The target is small, acid-soluble spore protein I from Paenibacillaceae.

Target sequence: MNINLRQAIVQRVQGKSTEELTEVIQDSVGGTDQALPGLGVLFEIIWENTDDAIHSTLVQTLKDHLPH

Starting nanobody, numbered sequentially along the chain: QVQLVESGGGLVQAGDSLRLSCAASGRTSSIINMAWFRQAPGKEREFVAAIFLAADITYYADSVRGRFTISKDNAKNTVNLRMNSLKSEDTAIYYCAANTEYLFHPPTSESDFDYWGQGTQVTVSS

Co-folded model of the target and the binder:
Amino acid sequence: MNINLRQAIVQRVQGKSTEELTEVIQDSVGGTDQALPGLGVLFEIIWENTDDAIHSTLVQTLKDHLPH
Amino acid sequence: QVQLVESGGGLVQAGDSLRLSCAASGRTSSIINMAWFRQAPGKEREFVAAIFLAADITYYADSVRGRFTISKDNAKNTVNLRMNSLKSEDTAIYYCAANTEYLFHPPTSESDFDYWGQGTQVTVSS
Repeated sequence: MNINLRQAIVQRVQGKSTEELTEVIQDSVGGTDQALPGLGVLFEIIWENTDDAIHSTLVQTLKDHLPH
Repeated sequence: QVQLVESGGGLVQAGDSLRLSCAASGRTSSIINMAWFRQAPGKEREFVAAIFLAADITYYADSVRGRFTISKDNAKNTVNLRMNSLKSEDTAIYYCAANTEYLFHPPTSESDFDYWGQGTQVTVSS
């Protein structure tokens, strides 16, 4: 099921413009738990297609903002 | 190519329990969400319950919350609706629905589903 879910999430966002992808993310953040796997796959795509400098910034931001 | 067949409907009295089953066949590994909807005479079809199969996340209409339970049986490719404390207003044709697309929102609208069963009648007498 996990492989099929990743594929289904990619298909759901395939072909969306930068503006549409931004809306998907904004509407999903802080929303339903059903959106969490979707956000995870989107993050994975971004991570796999960026360099170490961006990765370091993302991880430092995450570390600085983890709740309590 | 997903086929859905409901079973378990019937005539019961108020306060009784009833269990509906929905058997899925065809490309069942492609199913992401399953749901139950119902349609009473003269009314529009309404959402009852749904399940996001990958994580067992369930959703219920307010009118059935606490009385109905949706669950899956992976071995039989079925989704069940256990209906407790039935009321006359639960009288309706109950439809099983499925989709094969991931959704970033709860799968609670008719438009979220592409595959539908034929329906099974539930009648609750006072």

None of these binders was made or tested, so every structure and binding effect described here is a prediction.

What happens when the starting nanobody, our first template, receives Y59P in CDR2 plus Y102W and F104W in CDR3?

Result: The mutant is strongly disfavored by the calculation. In the template, Y59 hydrogen-bonds to target Q34, Y102 lies against target L5, A8, I9, Q34 and G38, and F104 nestles among target R12, V13, V24, A35 and G38. The mutant cannot be placed reliably. Two tryptophans may overcrowd these helices, and proline may distort the binder's backbone.

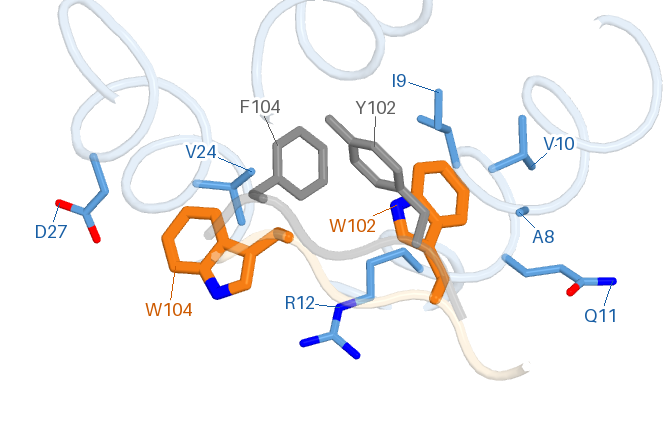
Y102W and F104W overlaid on the template's pose, with old side chains gray, new ones orange and target residues, including A8, I9, R12 and V24, blue. Each close-up shows one of several predicted models, with close polar atoms joined by dashes; a bond that most other predictions lack is treated as absent in the text.

How does the binder fare with Y59K in CDR2 and F104L and P107I in CDR3?

Result: These replacements are predicted to diminish binding sharply, and no dependable complex emerges. Leucine is hydrophobic but may fill less of the space that F104 occupies. P107 only grazes target Q34, though its rigidity could help shape the loop. With Y59 also changed, the blame cannot be assigned.

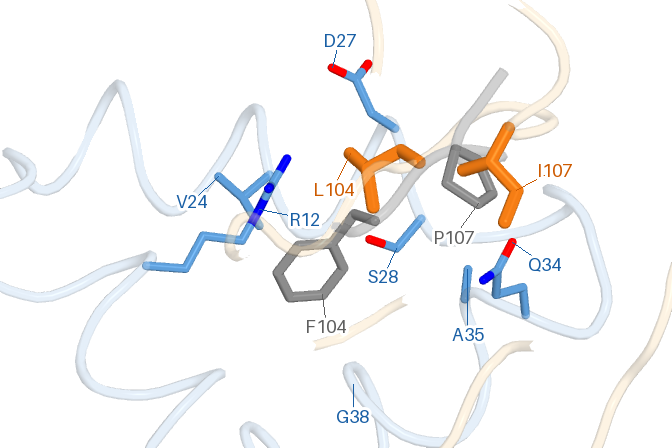
F104L and P107I, with target residues including R12, V24, Q34 and A35.

What about E101L and Y102F, side by side in CDR3?

Result: The calculation heavily disfavors the pair and finds no convincing pose. Leucine cannot make the salt bridge from binder E101 to target R12. Phenylalanine keeps the ring of Y102 but lacks the hydroxyl that hydrogen-bonds to the target backbone at Q34 and G38. Either polar link, or both, may help position the loop.

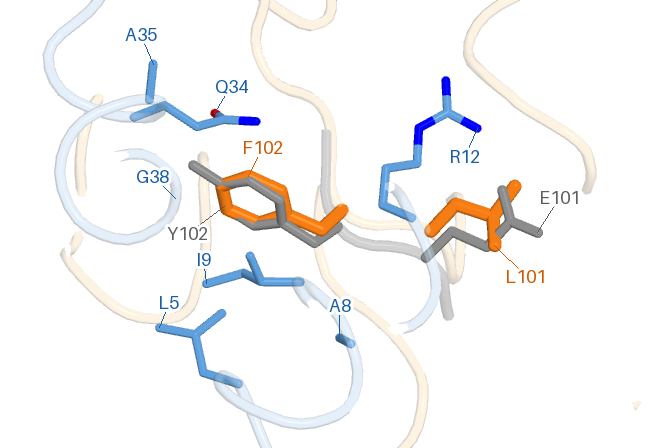
E101L and Y102F, with target residues including L5, R12, Q34 and G38.

What is the effect of N33I in CDR1 with P106W in CDR3?

Result: Binding is predicted to diminish greatly. Binder N33 hydrogen-bonds to target Q34, which an isoleucine side chain cannot do. P106 rests on T32 in a target loop, where tryptophan may be too bulky. Without a trustworthy model of the mutant, both explanations remain guesses.

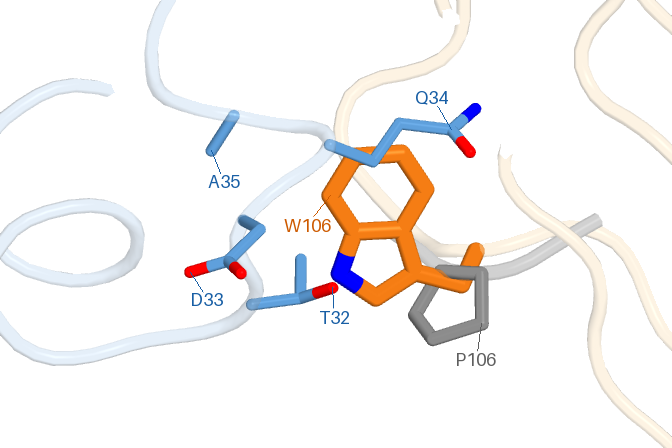
P106W overlaid on the template's pose, beside target T32, D33, Q34 and A35.

How do the CDR3 replacements L103Y and H105R compare with the template?

Result: This mutant is favored by the calculation and becomes the template. Y103 retains the backbone hydrogen bond to target Q34 and adds packing against target R12, plausibly because an aromatic ring suits arginine's flat, charged end. R105, like the histidine before it, only brushes the target. Elsewhere, binder F52 gains contact with target P37. The contacts point toward Y103, but neither replacement is tried alone.

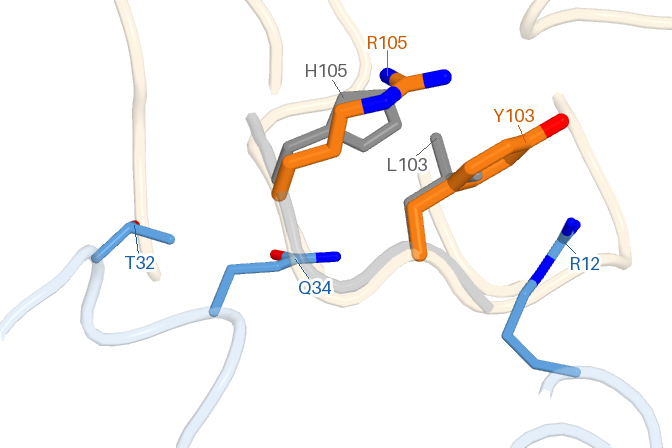
L103Y and H105R, with target R12, T32 and Q34.

What follows from I32L in CDR1 together with F104K and R105L in CDR3?

Result: The trio is strongly disfavored by the calculation, leaving the pose uncertain. In the template, I32 touches target L5, R105 makes little contact, and F104 sits in a largely nonpolar pocket that includes target V13, V24 and L42. Burying lysine's positive charge there, near target R12, is probably costly.

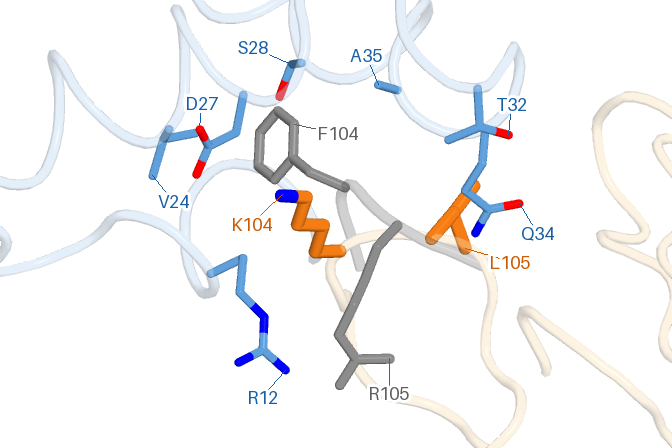
F104K and R105L overlaid on the template's pose, with target residues including R12, V24 and T32.

Suppose CDR3 takes Y102H, F104H and P107I: what then?

Result: Predicted binding diminishes steeply, with no reliable placement on the target. Histidine is aromatic, but it is smaller and more polar than the rings it replaces. It may be a poor match for target L5 and I9 at one site and V13 and V24 at the other. Losing binder P107 could also contribute.

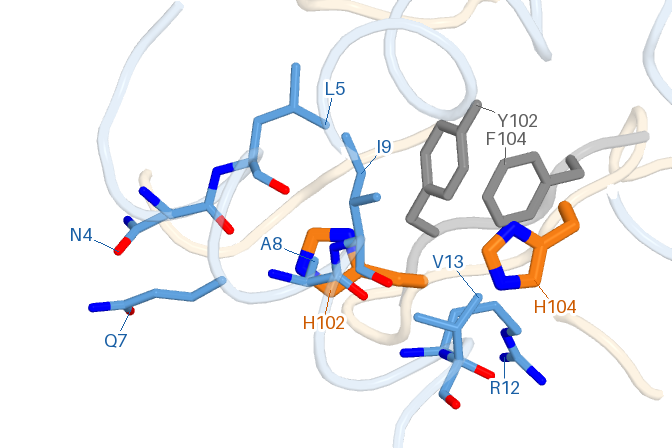
Y102H and F104H overlaid on the template's pose, with target residues including L5, I9, R12 and V13.

How does CDR2 respond to F52W and A54T?

Result: The calculation disfavors this mutant by a wide margin. Binder F52 lies against target L5, Q34 and P37, while A54 just reaches L5. Enlarging both may crowd this patch, although the mutant gives no clear pose in which to check.

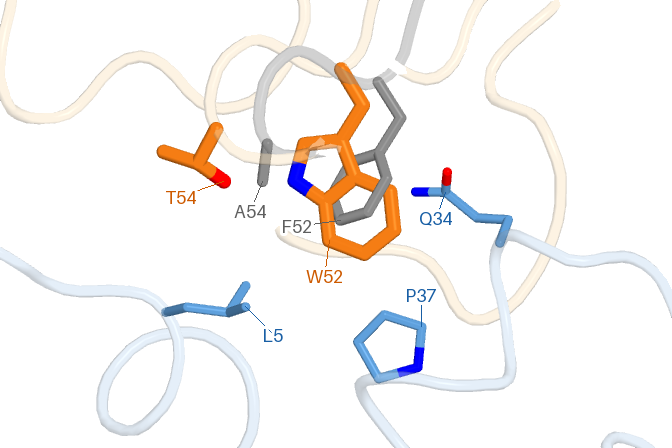
F52W and A54T, with target L5, Q34 and P37.

And how does the same loop respond to F52L and I57L?

Result: The pair is predicted to boost binding, and both leucines enter the template. L52 only skims the surface that F52 covered, while L57 keeps the contact with target D33 and adds P37. Binder I32, A54 and P106 gain packing on target A8, L5 and Q34, respectively, though binder Y59 loses its hydrogen bond to Q34. A smaller residue at 52 may let the surrounding loops settle closer.

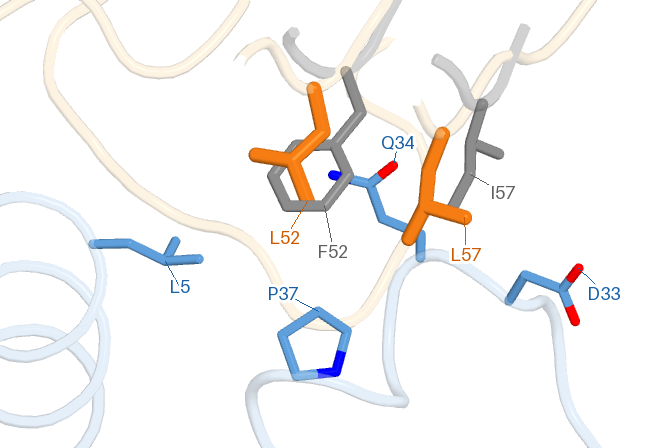
F52L and I57L, with target L5, D33, Q34 and P37.

What do S29Q in CDR1 and Y102V in CDR3 do?

Result: They are heavily disfavored by the calculation, which yields no credible complex. Binder S29 hydrogen-bonds to target N4 through its backbone, something glutamine could also do. Y102V is the likelier cause, since valine has neither the ring to cover target L5, A8 and I9 nor a hydroxyl to reach the target backbone.

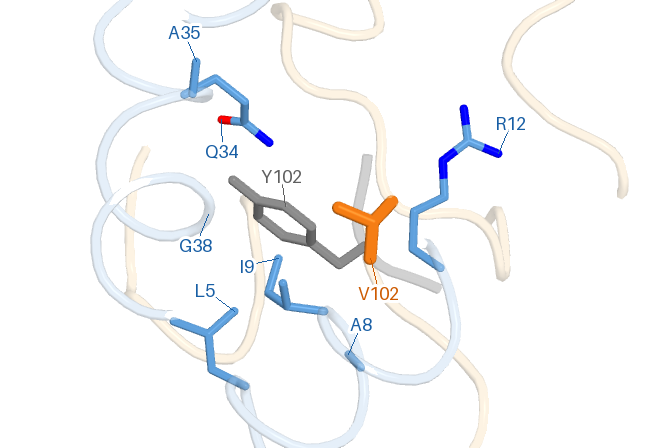
Y102V, with target residues including L5, A8, I9 and G38.

Where do I32V and N33T in CDR1, plus A55L in CDR2, leave the binder?

Result: Predicted binding is essentially unchanged, so the template stays. L55 packs against target L5 and P37, where alanine hardly reached, and binder Y59 regains its hydrogen bond to target Q34. However, V32 loosens its contact with target A8, T33 has no lasting contact, and L57 leaves target P37. Gains and losses may cancel.

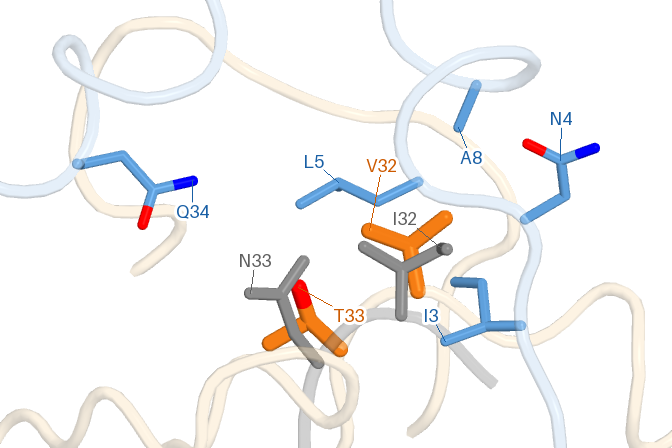
I32V and N33T, with target I3, N4, L5, A8 and Q34.

What if L52F restores the CDR2 phenylalanine while CDR3 takes Y102P?

Result: This combination is predicted to diminish binding severely, and its pose is unresolved. Earlier templates accommodate F52, so suspicion falls on proline. It removes the tyrosine's ring and hydroxyl and constrains a stretch of binder backbone that hydrogen-bonds to target R12.

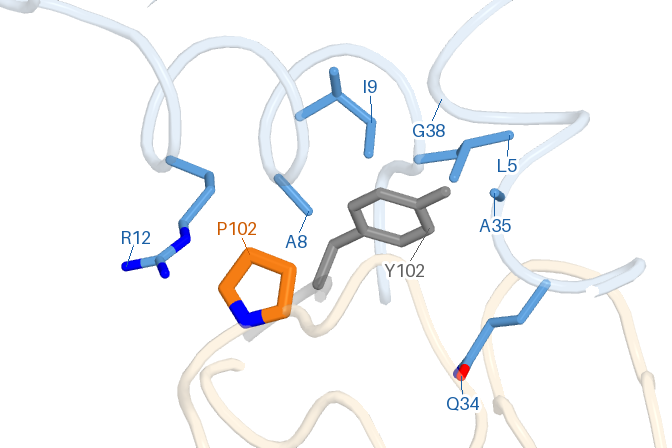
Y102P, with target residues including L5, I9, R12 and Q34.

How do N33T in CDR1 and A55L in CDR2 fare alongside Y59N, also in CDR2?

Result: The calculation favors this mutant, and all three replacements join the template. L55 again covers target L5 and P37, a nonpolar patch that suits leucine, while L57 gives up P37. Neither T33 nor N59 holds a steady contact, and their predecessors only grazed the target. The earlier A55L mutant differs in having V32 and Y59, so the advantage could come from keeping I32, adding N59, or both.

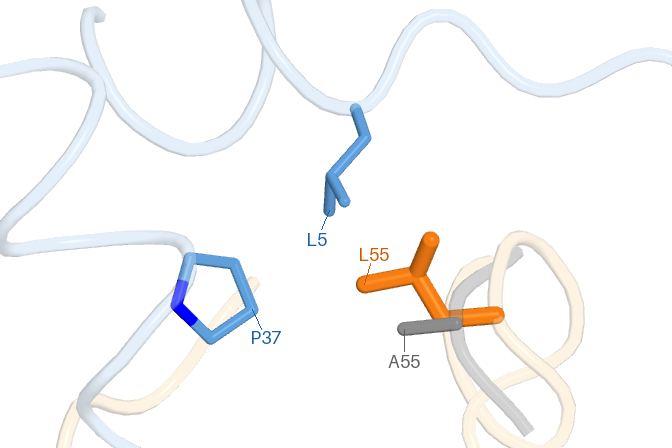
A55L, with target L5 and P37.

What comes of one replacement in each CDR: I32V, D56G and N99L?

Result: The mutant is disfavored by the calculation. Binder I32 now packs against target I3 and A8, whereas valine, one carbon smaller, keeps only a faint touch on A8. Positions 56 and 99 have no stable target contact before or after, so the lost packing is the most visible explanation.

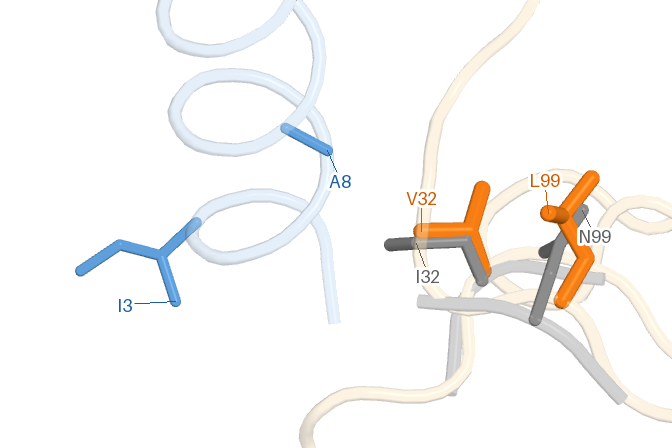
I32V and N99L, with target I3 and A8.

What does the calculation make of T28V in CDR1 and Y102W in CDR3?

Result: It strongly disfavors them. Binder position 28 scarcely meets target M1 with either side chain. W102 keeps the tyrosine's packing partners and backbone hydrogen bond to target R12, and adds packing on target R12, Q34 and P37. Yet the hydrogen bonds to the backbone of target Q34 and G38 disappear, suggesting that broader packing cannot make up for a well-placed hydroxyl.

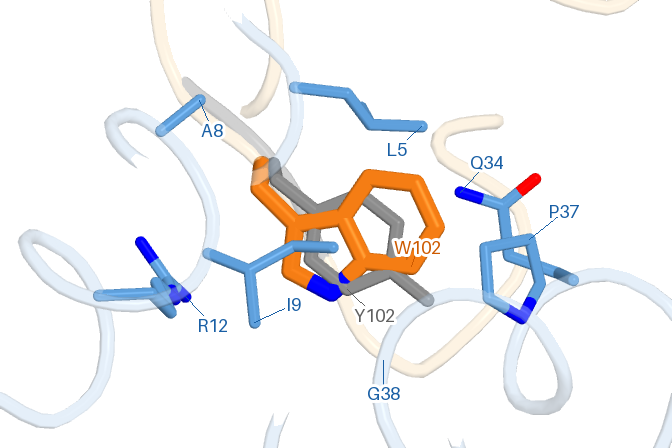
Y102W, with target L5, A8, I9, R12, Q34, P37 and G38.

How does I32V in CDR1 behave with T100V in CDR3?

Result: Binding is predicted to diminish dramatically, and no pose is dependable. Shortening I32 presumably weakens its packing on target I3 and A8. T100 has no regular target contact, so any effect there may be indirect, through the shape of the loop.

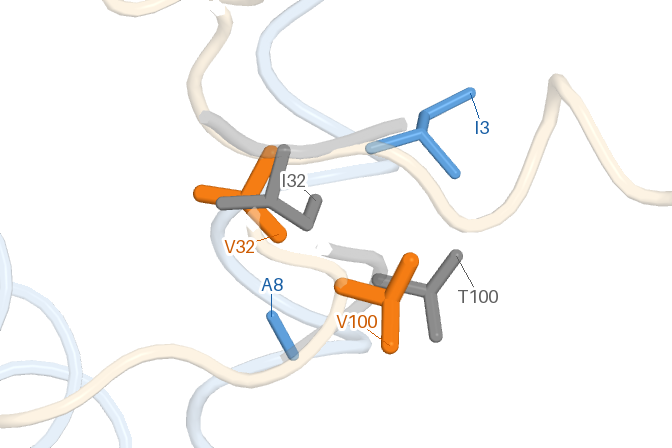
I32V and T100V, with target I3 and A8.

What about just D56G in CDR2 and N99L in CDR3?

Result: The calculation has no real preference, and the template is kept. Neither position engages the target before or after. Since the same pair is disfavored when I32V accompanies it, the comparison points to I32V as the cause of that loss.

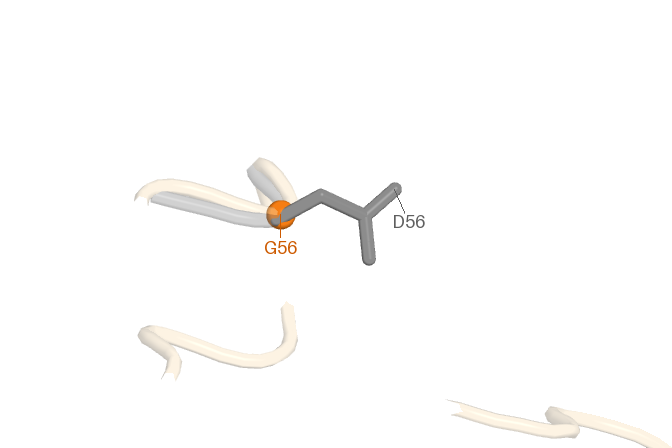
D56G, with no target residue near enough to draw.

And what if I32V in CDR1 is paired with D56G in CDR2?

Result: This mutant is strongly disfavored by the calculation and cannot be docked with confidence. That fits a role for binder I32 against target I3 and A8, but the contacts do not explain why the loss is larger than when N99L is also present.

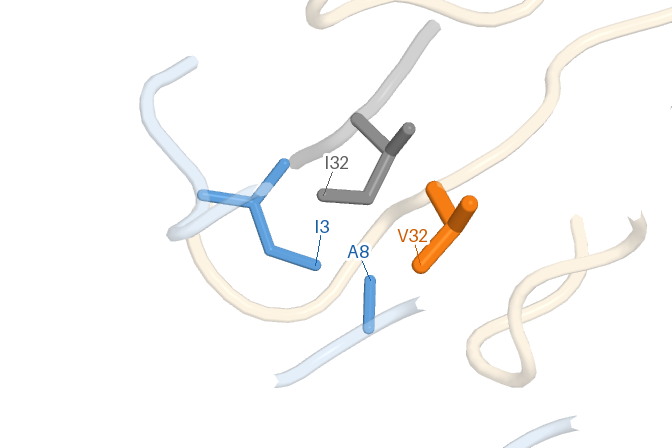
I32V, with target I3 and A8.

The best design overall is the last template, carrying N33T, F52L, A55L, I57L, Y59N, L103Y and H105R. The calculation strongly favors it over the starting nanobody, with moderate confidence in the modelled interface.

Final sequence: QVQLVESGGGLVQAGDSLRLSCAASGRTSSIITMAWFRQAPGKEREFVAAILLALDLTNYADSVRGRFTISKDNAKNTVNLRMNSLKSEDTAIYYCAANTEYYFRPPTSESDFDYWGQGTQVTVSS

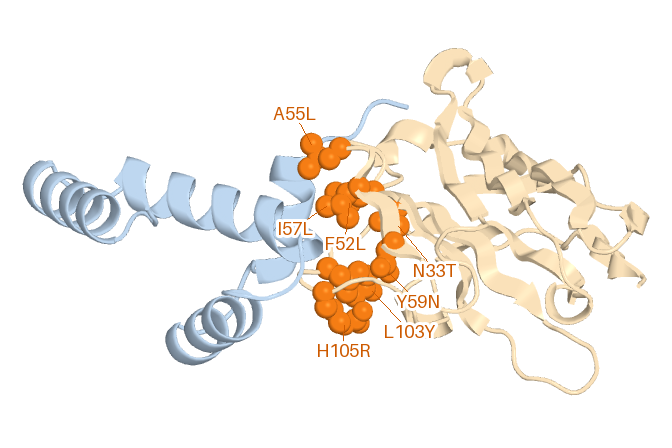
The whole final complex, with the target pale blue, the binder pale orange and side chains that differ from the start as orange spheres.

What does this target want from a binder? The predictions favor an aromatic CDR3 set against its helices. Binder Y102 covers target L5, A8 and I9 while hydrogen-bonding to the backbone of Q34 and G38, and binder F104 fills the pocket around target V13, V24 and L42. Target R12 is met by both an acid, E101, and a ring, Y103, while the binder's compact P106 rests on target T32 and Q34.

Around that core, the predictions favor aliphatic side chains. Isoleucine at binder position 32 reaches target I3 and A8. In CDR2, the favored mutants bring leucines to 52, 55 and 57, with L55 on target L5 and P37 and L57 on target D33, though none is tried alone. Hydrogen bonds from binder positions 33 and 59 appear dispensable.

The main things to avoid are replacements of Y102 or F104, since every mutant containing one is strongly disfavored, and shortening I32 to valine. Extra bulk at binder positions 52, 54 and 106, and loss of E101 or P107, also look risky, although each is seen only alongside other changes.